# Fitting a nanobody to Clostridium YjcQ

The starting design was a 126-residue nanobody, modelled lying against the YjcQ protein of Clostridium with its third variable loop, CDR3, doing most of the work. The target sequence may represent just one domain of the protein. All structures and outcomes described here were computed, and none was measured in an experiment.

Target sequence: MNKNFKEIMIKVLKDIGEGKEPKYNRYSVSEGYFSSILDYIRNKDFARGMSVIRSSKTSSERVSGYMNPYLTRSGVTYLNKNI

Starting nanobody: QVQLVESGGGLVQAGGSLRLSCAASGRTSGIRIMGWFRQAPGKEREIVGAIRLSTGSTYYADSVRGRVTISRDYAQNTVYLQMNSLKPEDTAVYYCAALFPNMALSEVEEDDFDYWGQGTQVTVSS

Backbone model:
């Protein structure tokens, strides 16, 4: 994971922990890049409560947004070690 | 700072019901989760359940599932613990606690909570 990706992901996790809805334009990134960050967060189980869409072409799932997201213990632990 | 005050404890016969209240005051805007805990004589304090204030979602420990309900009065910064079908083993001091990080309800532990009430005694007689 590159340094810029990690920095933005940490900001997203902090916002989730503070009960703020993370939105791509708050972090000055494209929707696609933001979706990649949310996919990583979901795959690492750092947070839950995200919207997921399924690709009809590949049957893969992608995070497309959020609906009342919250941190897991893994997410809280990760933040504590990286802030 | 935040102050939490429990009320509604007392003596009740087995099979009875009791409703506890926890009023939060002070700088309460940062509270995301409220928890109910209990400590029976000679035992460690254990979780009873928790509620996410933003959604009303709840979690209950297996030992009380089906017998307790946690609810909130969003406007009054108050949460409630309704206990039904009380048993002598429910005898304990009951505490409410507040947690600031917005985290998973099923993963909260005693050490996560930032503020605690003084506790209220519940005694269930046979």
């Amino acid at each position: 994971m590159n340094k810029n990706f990690k920095e933005i992901m940490i900001k997203v996790l902090k916002d989730i922990g503070e009960g703020k809805e993370p939105k791509y334009n708050r972090y000055s990134v494209s929707e696609g890049y933001f979706s990649s960050i949310l996919d990583y967060i979901r795959n690492k189980d750092f947070a839950r409560g995200m919207s997921v869409i399924r690709s009809s072409k590949t049957s893969s799932e992608r995070v497309s947004g959020y609906m009342n997201p919250y941190l897991t213990r893994s997410g809280v632990t990760y933040l504590n070690k990286n802030i | 700072q935040v102050q939490l005050v429990e009320s509604g404890g007392g003596l009740v016969q087995a099979g009875g019901s009791l409703r506890l209240s926890c009023a939060a005051s002070g700088r309460t805007s940062g509270i995301r989760i409220m928890g109910w805990f209990r400590q029976a004589p000679g035992k460690e304090r254990e979780i009873v359940g928790a509620i996410r204030l933003s959604t009303g979602s709840t979690y209950y420990a297996d030992s009380v599932r089906g017998r307790v309900t946690i609810s909130r009065d969003y406007a009054q910064n108050t949460v409630y613990l309704q206990m039904n079908s009380l048993k002598p083993e429910d005898t304990a001091v009951y505490y409410c606690a507040a947690l600031f990080p917005n985290m998973a309800l099923s993963e909260v532990e005693e050490d996560d909570f930032d503020y605690w009430g003084q506790g209220t005694q519940v005694t269930v007689s046979s």

Residues are numbered sequentially along each chain, without an antibody numbering scheme. In CDR3, N102 and A104 formed backbone-to-backbone hydrogen bonds with the target's L71, and N102 also bonded to the backbone at the target's G17 and P69. The binder's M103 lay against the target's L71, R73 and V76, while its acidic E107, E109 and D112 gathered around that same arginine. From the other loops, R32 in CDR1 reached the target's E18, and R52 in CDR2 rested on the target's Y70.

Each trial edited the best design so far, called the reference, and was compared with it.

## CDR3 along the target surface

Trial 1 made the edit A104→M, which was predicted to leave the binder about as good as the reference. The alanine had rested on the target's Y70 and shared a backbone hydrogen bond with its L71. Methionine kept these contacts and extended to the target's R48 and T72. There was evidently room for a longer side chain, but the added contact brought no clear benefit, and alanine was retained.

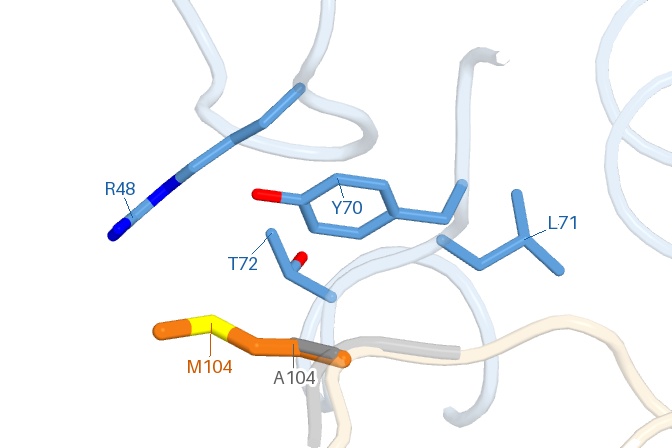
The A104→M edit beside target residues R48, Y70, L71 and T72, with the old side chain gray, the new one orange and the target's residues blue, as in all the close-ups. Dashes in these pictures mark polar contacts in a single prediction; the discussion ignores those that don't recur across predictions.

With D112→W in place in trial 2, predicted binding fell. The aspartate had formed a salt bridge with the target's R73, and the tryptophan variant could not be placed on the target with confidence. An indole ring can stack against arginine but has no negative charge to offer it, so losing the ion pair was a plausible cause. The edit was dropped.

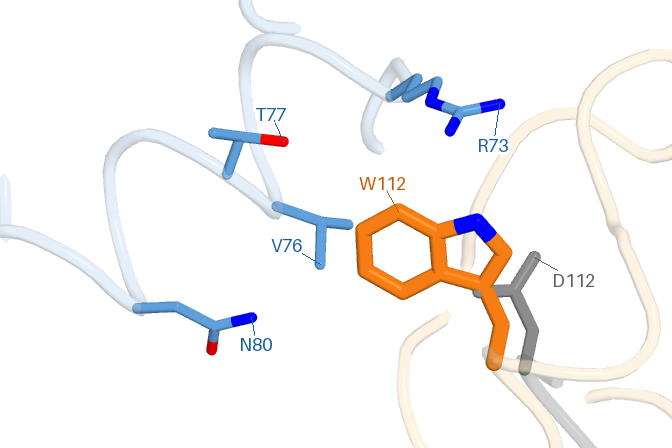
The D112→W edit with target residues R73, V76, T77 and N80.

Once N102→I was introduced in trial 3, the modelled interaction weakened. The asparagine had nestled against the target's G17 and bonded to the backbone of two separate stretches of the target. No reliable pose emerged with isoleucine. Its branched, nonpolar side chain cannot form hydrogen bonds and probably suited this polar niche poorly, so N102 stayed.

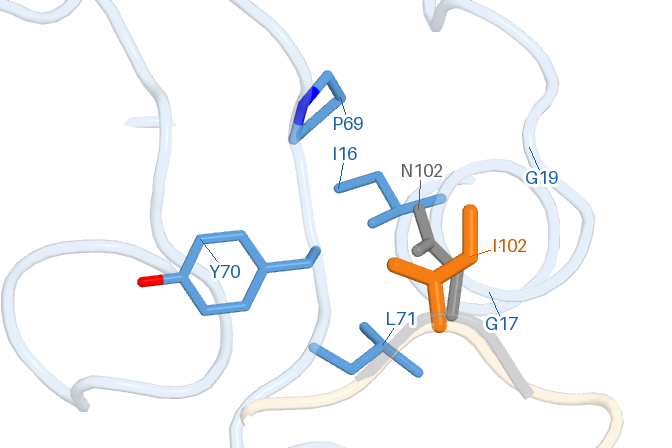
The N102→I edit among target residues I16, G17, G19, P69, Y70 and L71.

In trial 4, E107→Y likely made the nanobody a looser binder than the reference. The glutamate had lain against the target's T72 and R73, with hydrogen bonds involving the main chain of each partner. The variant's placement was uncertain. A bulky, neutral ring may have been unable to reproduce that close polar fit, and the edit was set aside.

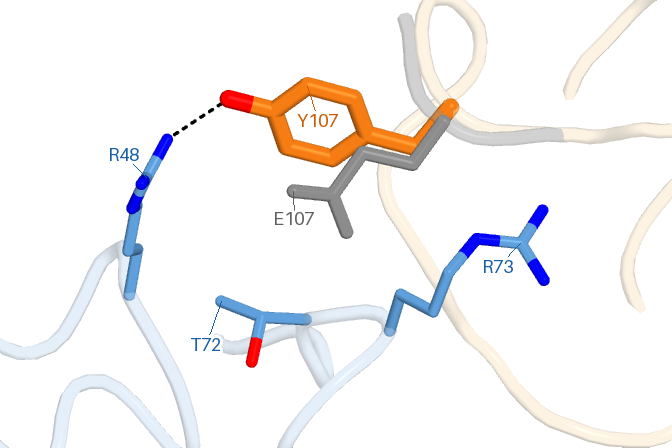
The E107→Y edit near target residues R48, T72 and R73.

With F100→I/M103→L, in trial 5, the binder's computed hold on the target loosened. F100 had only grazed the target's G17, whereas M103 had filled the patch formed by the target's L71, R73 and V76. The variant gave no dependable pose. Branched leucine might fit that patch less well than flexible methionine, but the phenylalanine could equally have been supporting the loop. The effects could not be separated, and neither edit was kept.

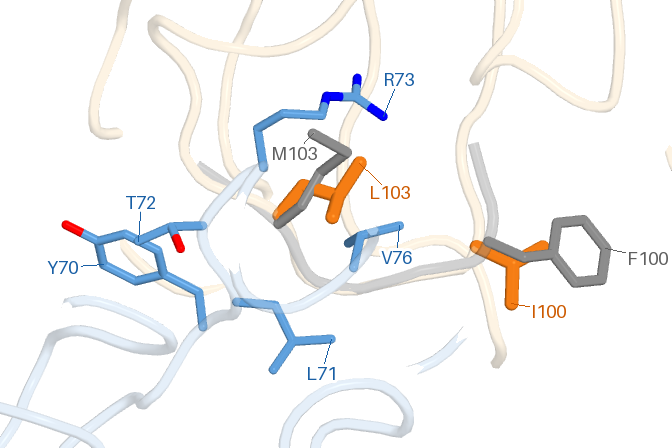
The F100→I/M103→L edits with target residues Y70, L71, T72, R73 and V76.

## CDR1 and the residues around the target's R73

Trial 6 combined R32→N/V108→L, a pair predicted to yield a better binder than the reference. R32 had pressed against the target's E18 and bonded to its backbone, while the shorter asparagine only skimmed the target's G17, E18 and G19. Leucine at 108 brushed the target's R73, as valine had. Elsewhere, the binder's N102 gained a hydrogen bond to the backbone of the target's I16, suggesting that CDR3 had settled more closely. Neither edit could be credited alone, and both passed into the new reference.

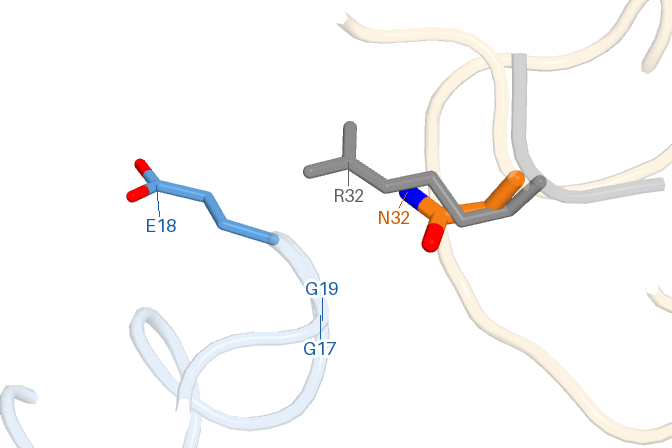
The R32→N edit beside target residues G17, E18 and G19.

With N32→E in place in trial 7, predicted binding fell sharply. The light contact of asparagine with the target's G17, E18 and G19 gave way to a complex that could not be modelled confidently. Glutamate would bring a negative charge near the target's E18, so repulsion was a reasonable inference, consistent with the earlier tolerance of arginine and asparagine. N32 remained.

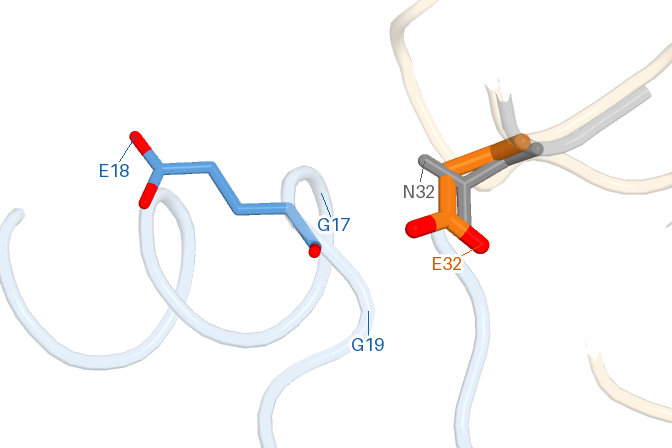
The N32→E edit beside target residues G17, E18 and G19.

Once D112→G was introduced in trial 8, the modelled interaction weakened greatly. Glycine removed the side chain that had paired with the target's R73, and no trustworthy pose was found. Since both a large replacement and a minimal one had fared poorly, the missing carboxylate was a likelier explanation than crowding, although glycine may also have made the loop more mobile. The edit was discarded.

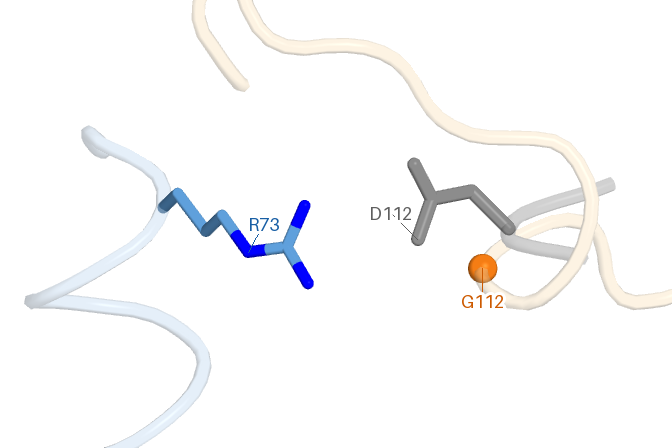
The D112→G edit with the target's R73.

In trial 9, L108→F likely made the nanobody a looser binder than the reference. Both side chains made only glancing contact with the target's R73, so the contacts did not explain the decline. Leucine was retained.

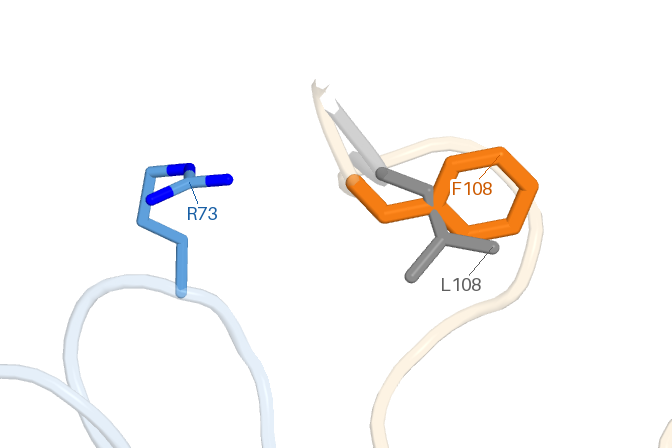
The L108→F edit with the target's R73.

With E110→P, in trial 10, the binder's expected hold on the target was essentially unchanged. Neither residue made lasting contact with the target. The loop apparently tolerated both the lost charge and the backbone restriction of proline at this position, but with nothing gained the reference stood.

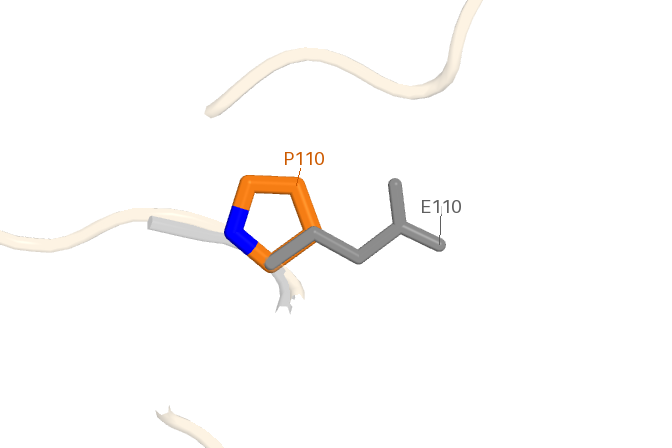
The E110→P edit, with no target residue close enough to be drawn.

Trial 11 made the edit D112→N, which was predicted to leave a far poorer binder than the reference. In place of a complex with a salt bridge to the target's R73, the variant gave only a doubtful pose. Asparagine is nearly the same size and shape as aspartate and can still form hydrogen bonds, but it is neutral. This was the clearest indication that the charge itself mattered, and D112 stayed.

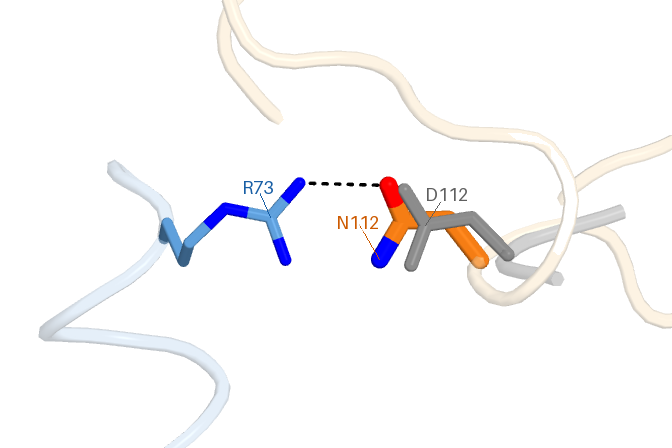
The D112→N edit with the target's R73.

With E109→W in place in trial 12, predicted binding fell. In this reference the glutamate touched the target's R73 only lightly, whereas tryptophan lay firmly against it. The extra contact may have failed to repay the loss of a negative charge near the arginine, since electrostatic attraction does not require close packing. The edit was not kept.

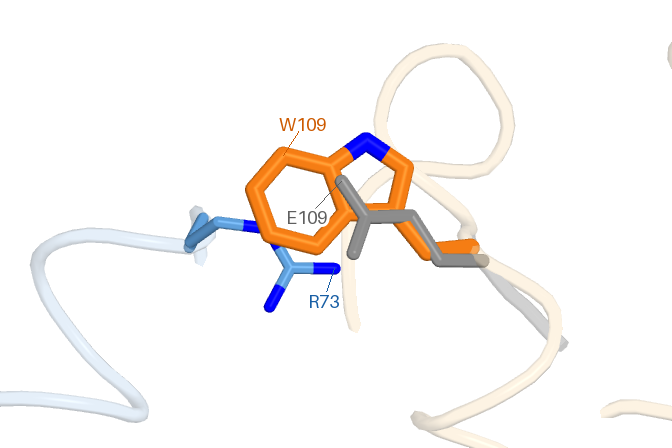
The E109→W edit with the target's R73.

## CDR3 and its neighbouring loops

Once N102→R was introduced in trial 13, the modelled interaction weakened markedly. In the reference, N102 bonded to the backbone at the target's I16, G17, P69 and L71 and fitted against its G17, G19 and Y70. The arginine variant had no well-defined placement. Arginine can donate hydrogen bonds, but it is long and charged. Taken with the isoleucine result, this suggested a niche needing a side chain both compact and polar, and asparagine was retained.

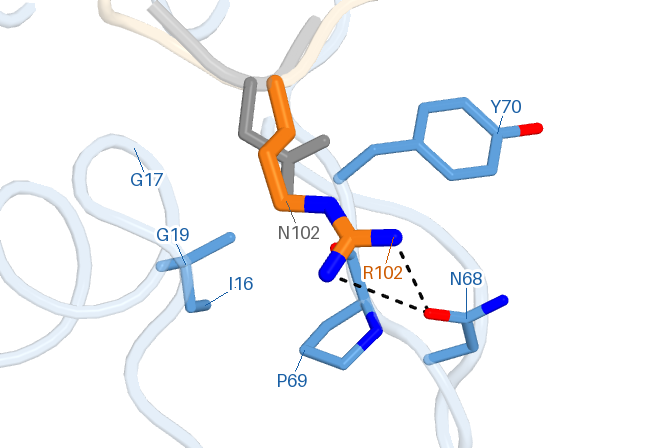
The N102→R edit among target residues I16, G17, G19, N68, P69 and Y70.

In trial 14, S106→D likely made the nanobody a tighter binder than the reference. The serine had made no consistent contact with the target, while aspartate came just within reach of the target's R48. No salt bridge was seen, but a carboxylate near an arginine could plausibly add attraction at the rim of the interface. This design became the reference.

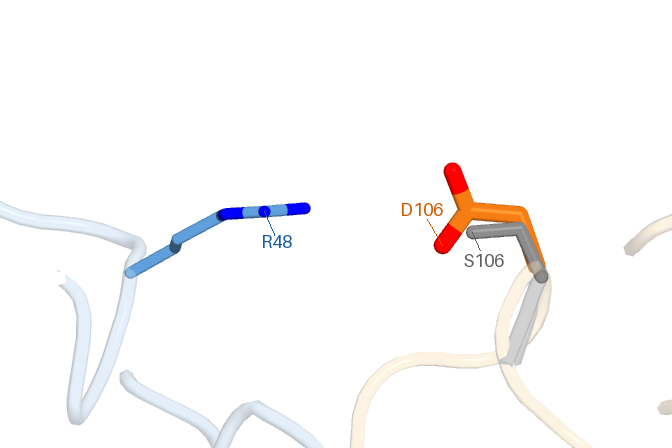
The S106→D edit with the target's R48.

With R52→I, in trial 15, the binder's computed hold on the target loosened considerably. This CDR2 arginine had rested on the target's Y70, and without it the pose became unreliable. Arginine can lay its long chain and flat, charged tip across an aromatic ring, and isoleucine may have lacked the reach and shape to do likewise. R52 was kept.

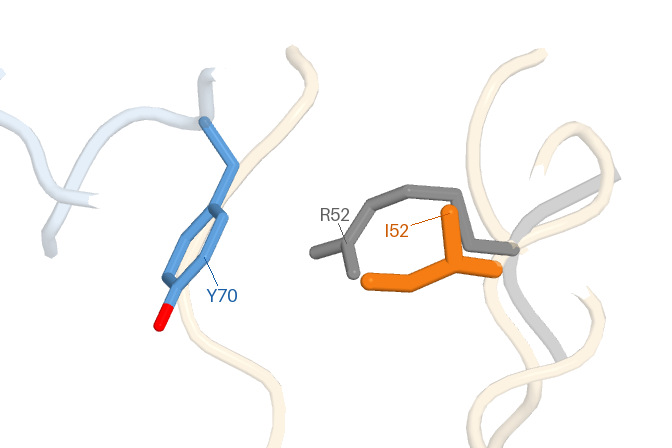
The R52→I edit with the target's Y70.

Trial 16 combined N32→H/M103→I, a pair predicted to leave a much poorer binder than the reference. N32 had skirted the target's G17, E18 and G19, and M103 had sat on its L71, R73 and V76. The variant could not be positioned with any certainty. Both trials that exchanged M103 for a branched residue had lost ground, hinting that its slender shape mattered, but each carried a second edit that might have been responsible. Neither edit went forward.

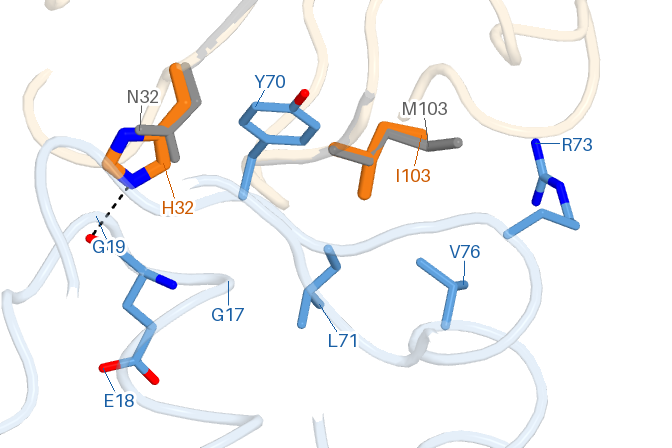
The N32→H/M103→I edits with target residues G17, E18, G19, Y70, L71, R73 and V76.

With P101→I in place in trial 17, predicted binding rose substantially. Proline had just grazed the target's G17, and isoleucine kept that contact while lightly reaching the target's L71 and V76. It may have extended the hydrophobic cover provided by the binder's M103, and removing proline may have freed the backbone beside N102. Such slight contacts did not by themselves explain so large a gain. The edit was carried forward.

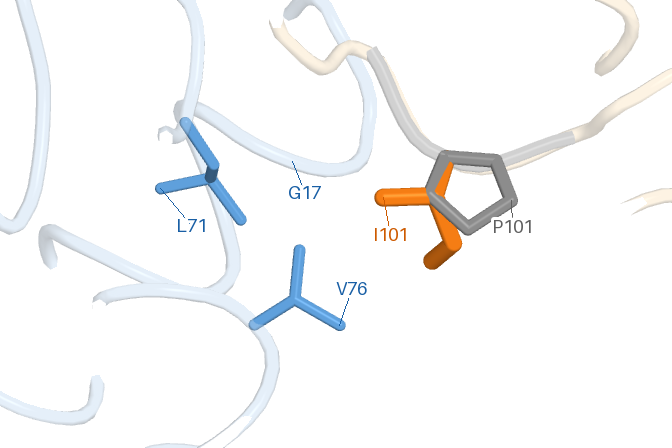
The P101→I edit with target residues G17, L71 and V76.

## The resulting complex

The best design overall carried R32→N/P101→I/S106→D/V108→L and was predicted to bind far better than the starting nanobody.

Final nanobody: QVQLVESGGGLVQAGGSLRLSCAASGRTSGINIMGWFRQAPGKEREIVGAIRLSTGSTYYADSVRGRVTISRDYAQNTVYLQMNSLKPEDTAVYYCAALFINMALDELEEDDFDYWGQGTQVTVSS

Its interface was modelled with confidence and preserved the central contacts of the binder's R52, N102, M103, A104, E107 and D112. In addition, N32 bonded to the backbone of the target's E18, and T55 in CDR2 rested against the target's N68.

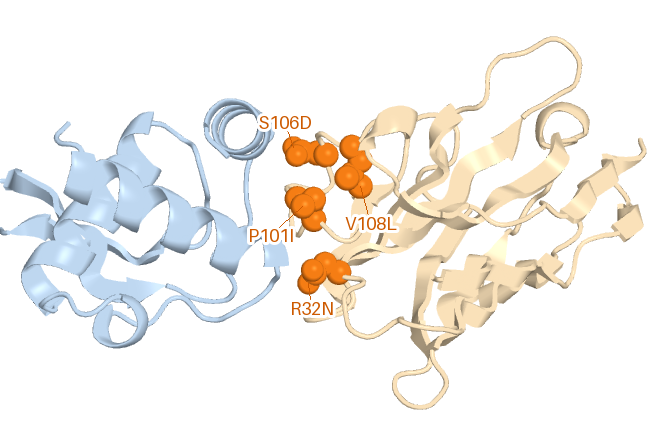
The whole final complex, with the target pale blue, the binder pale orange and the side chains that differ from the start shown as orange spheres.

## What this target wants from a binder

The predictions favored a CDR3 that paired its backbone with the target's L71 through positions 102 and 104, with a compact, polar asparagine at 102 between the target's G17 and P69. For the hydrophobic patch at the target's L71 and V76, they favored isoleucine at binder position 101 alongside methionine at 103, though the methionine was never tested alone. Alanine sufficed at 104, and arginine at 52 suited the target's Y70.

The target's arginines were best met by acidic binder residues: above all D112 for its salt bridge to R73, supported by E107 and E109, with D106 near R48. The predictions argued against neutral replacements at 112, aromatic ones at 107, 108 and 109, long or nonpolar ones at 102, and isoleucine at 52. At binder position 32 they accepted asparagine but disfavored a negative charge facing the target's E18.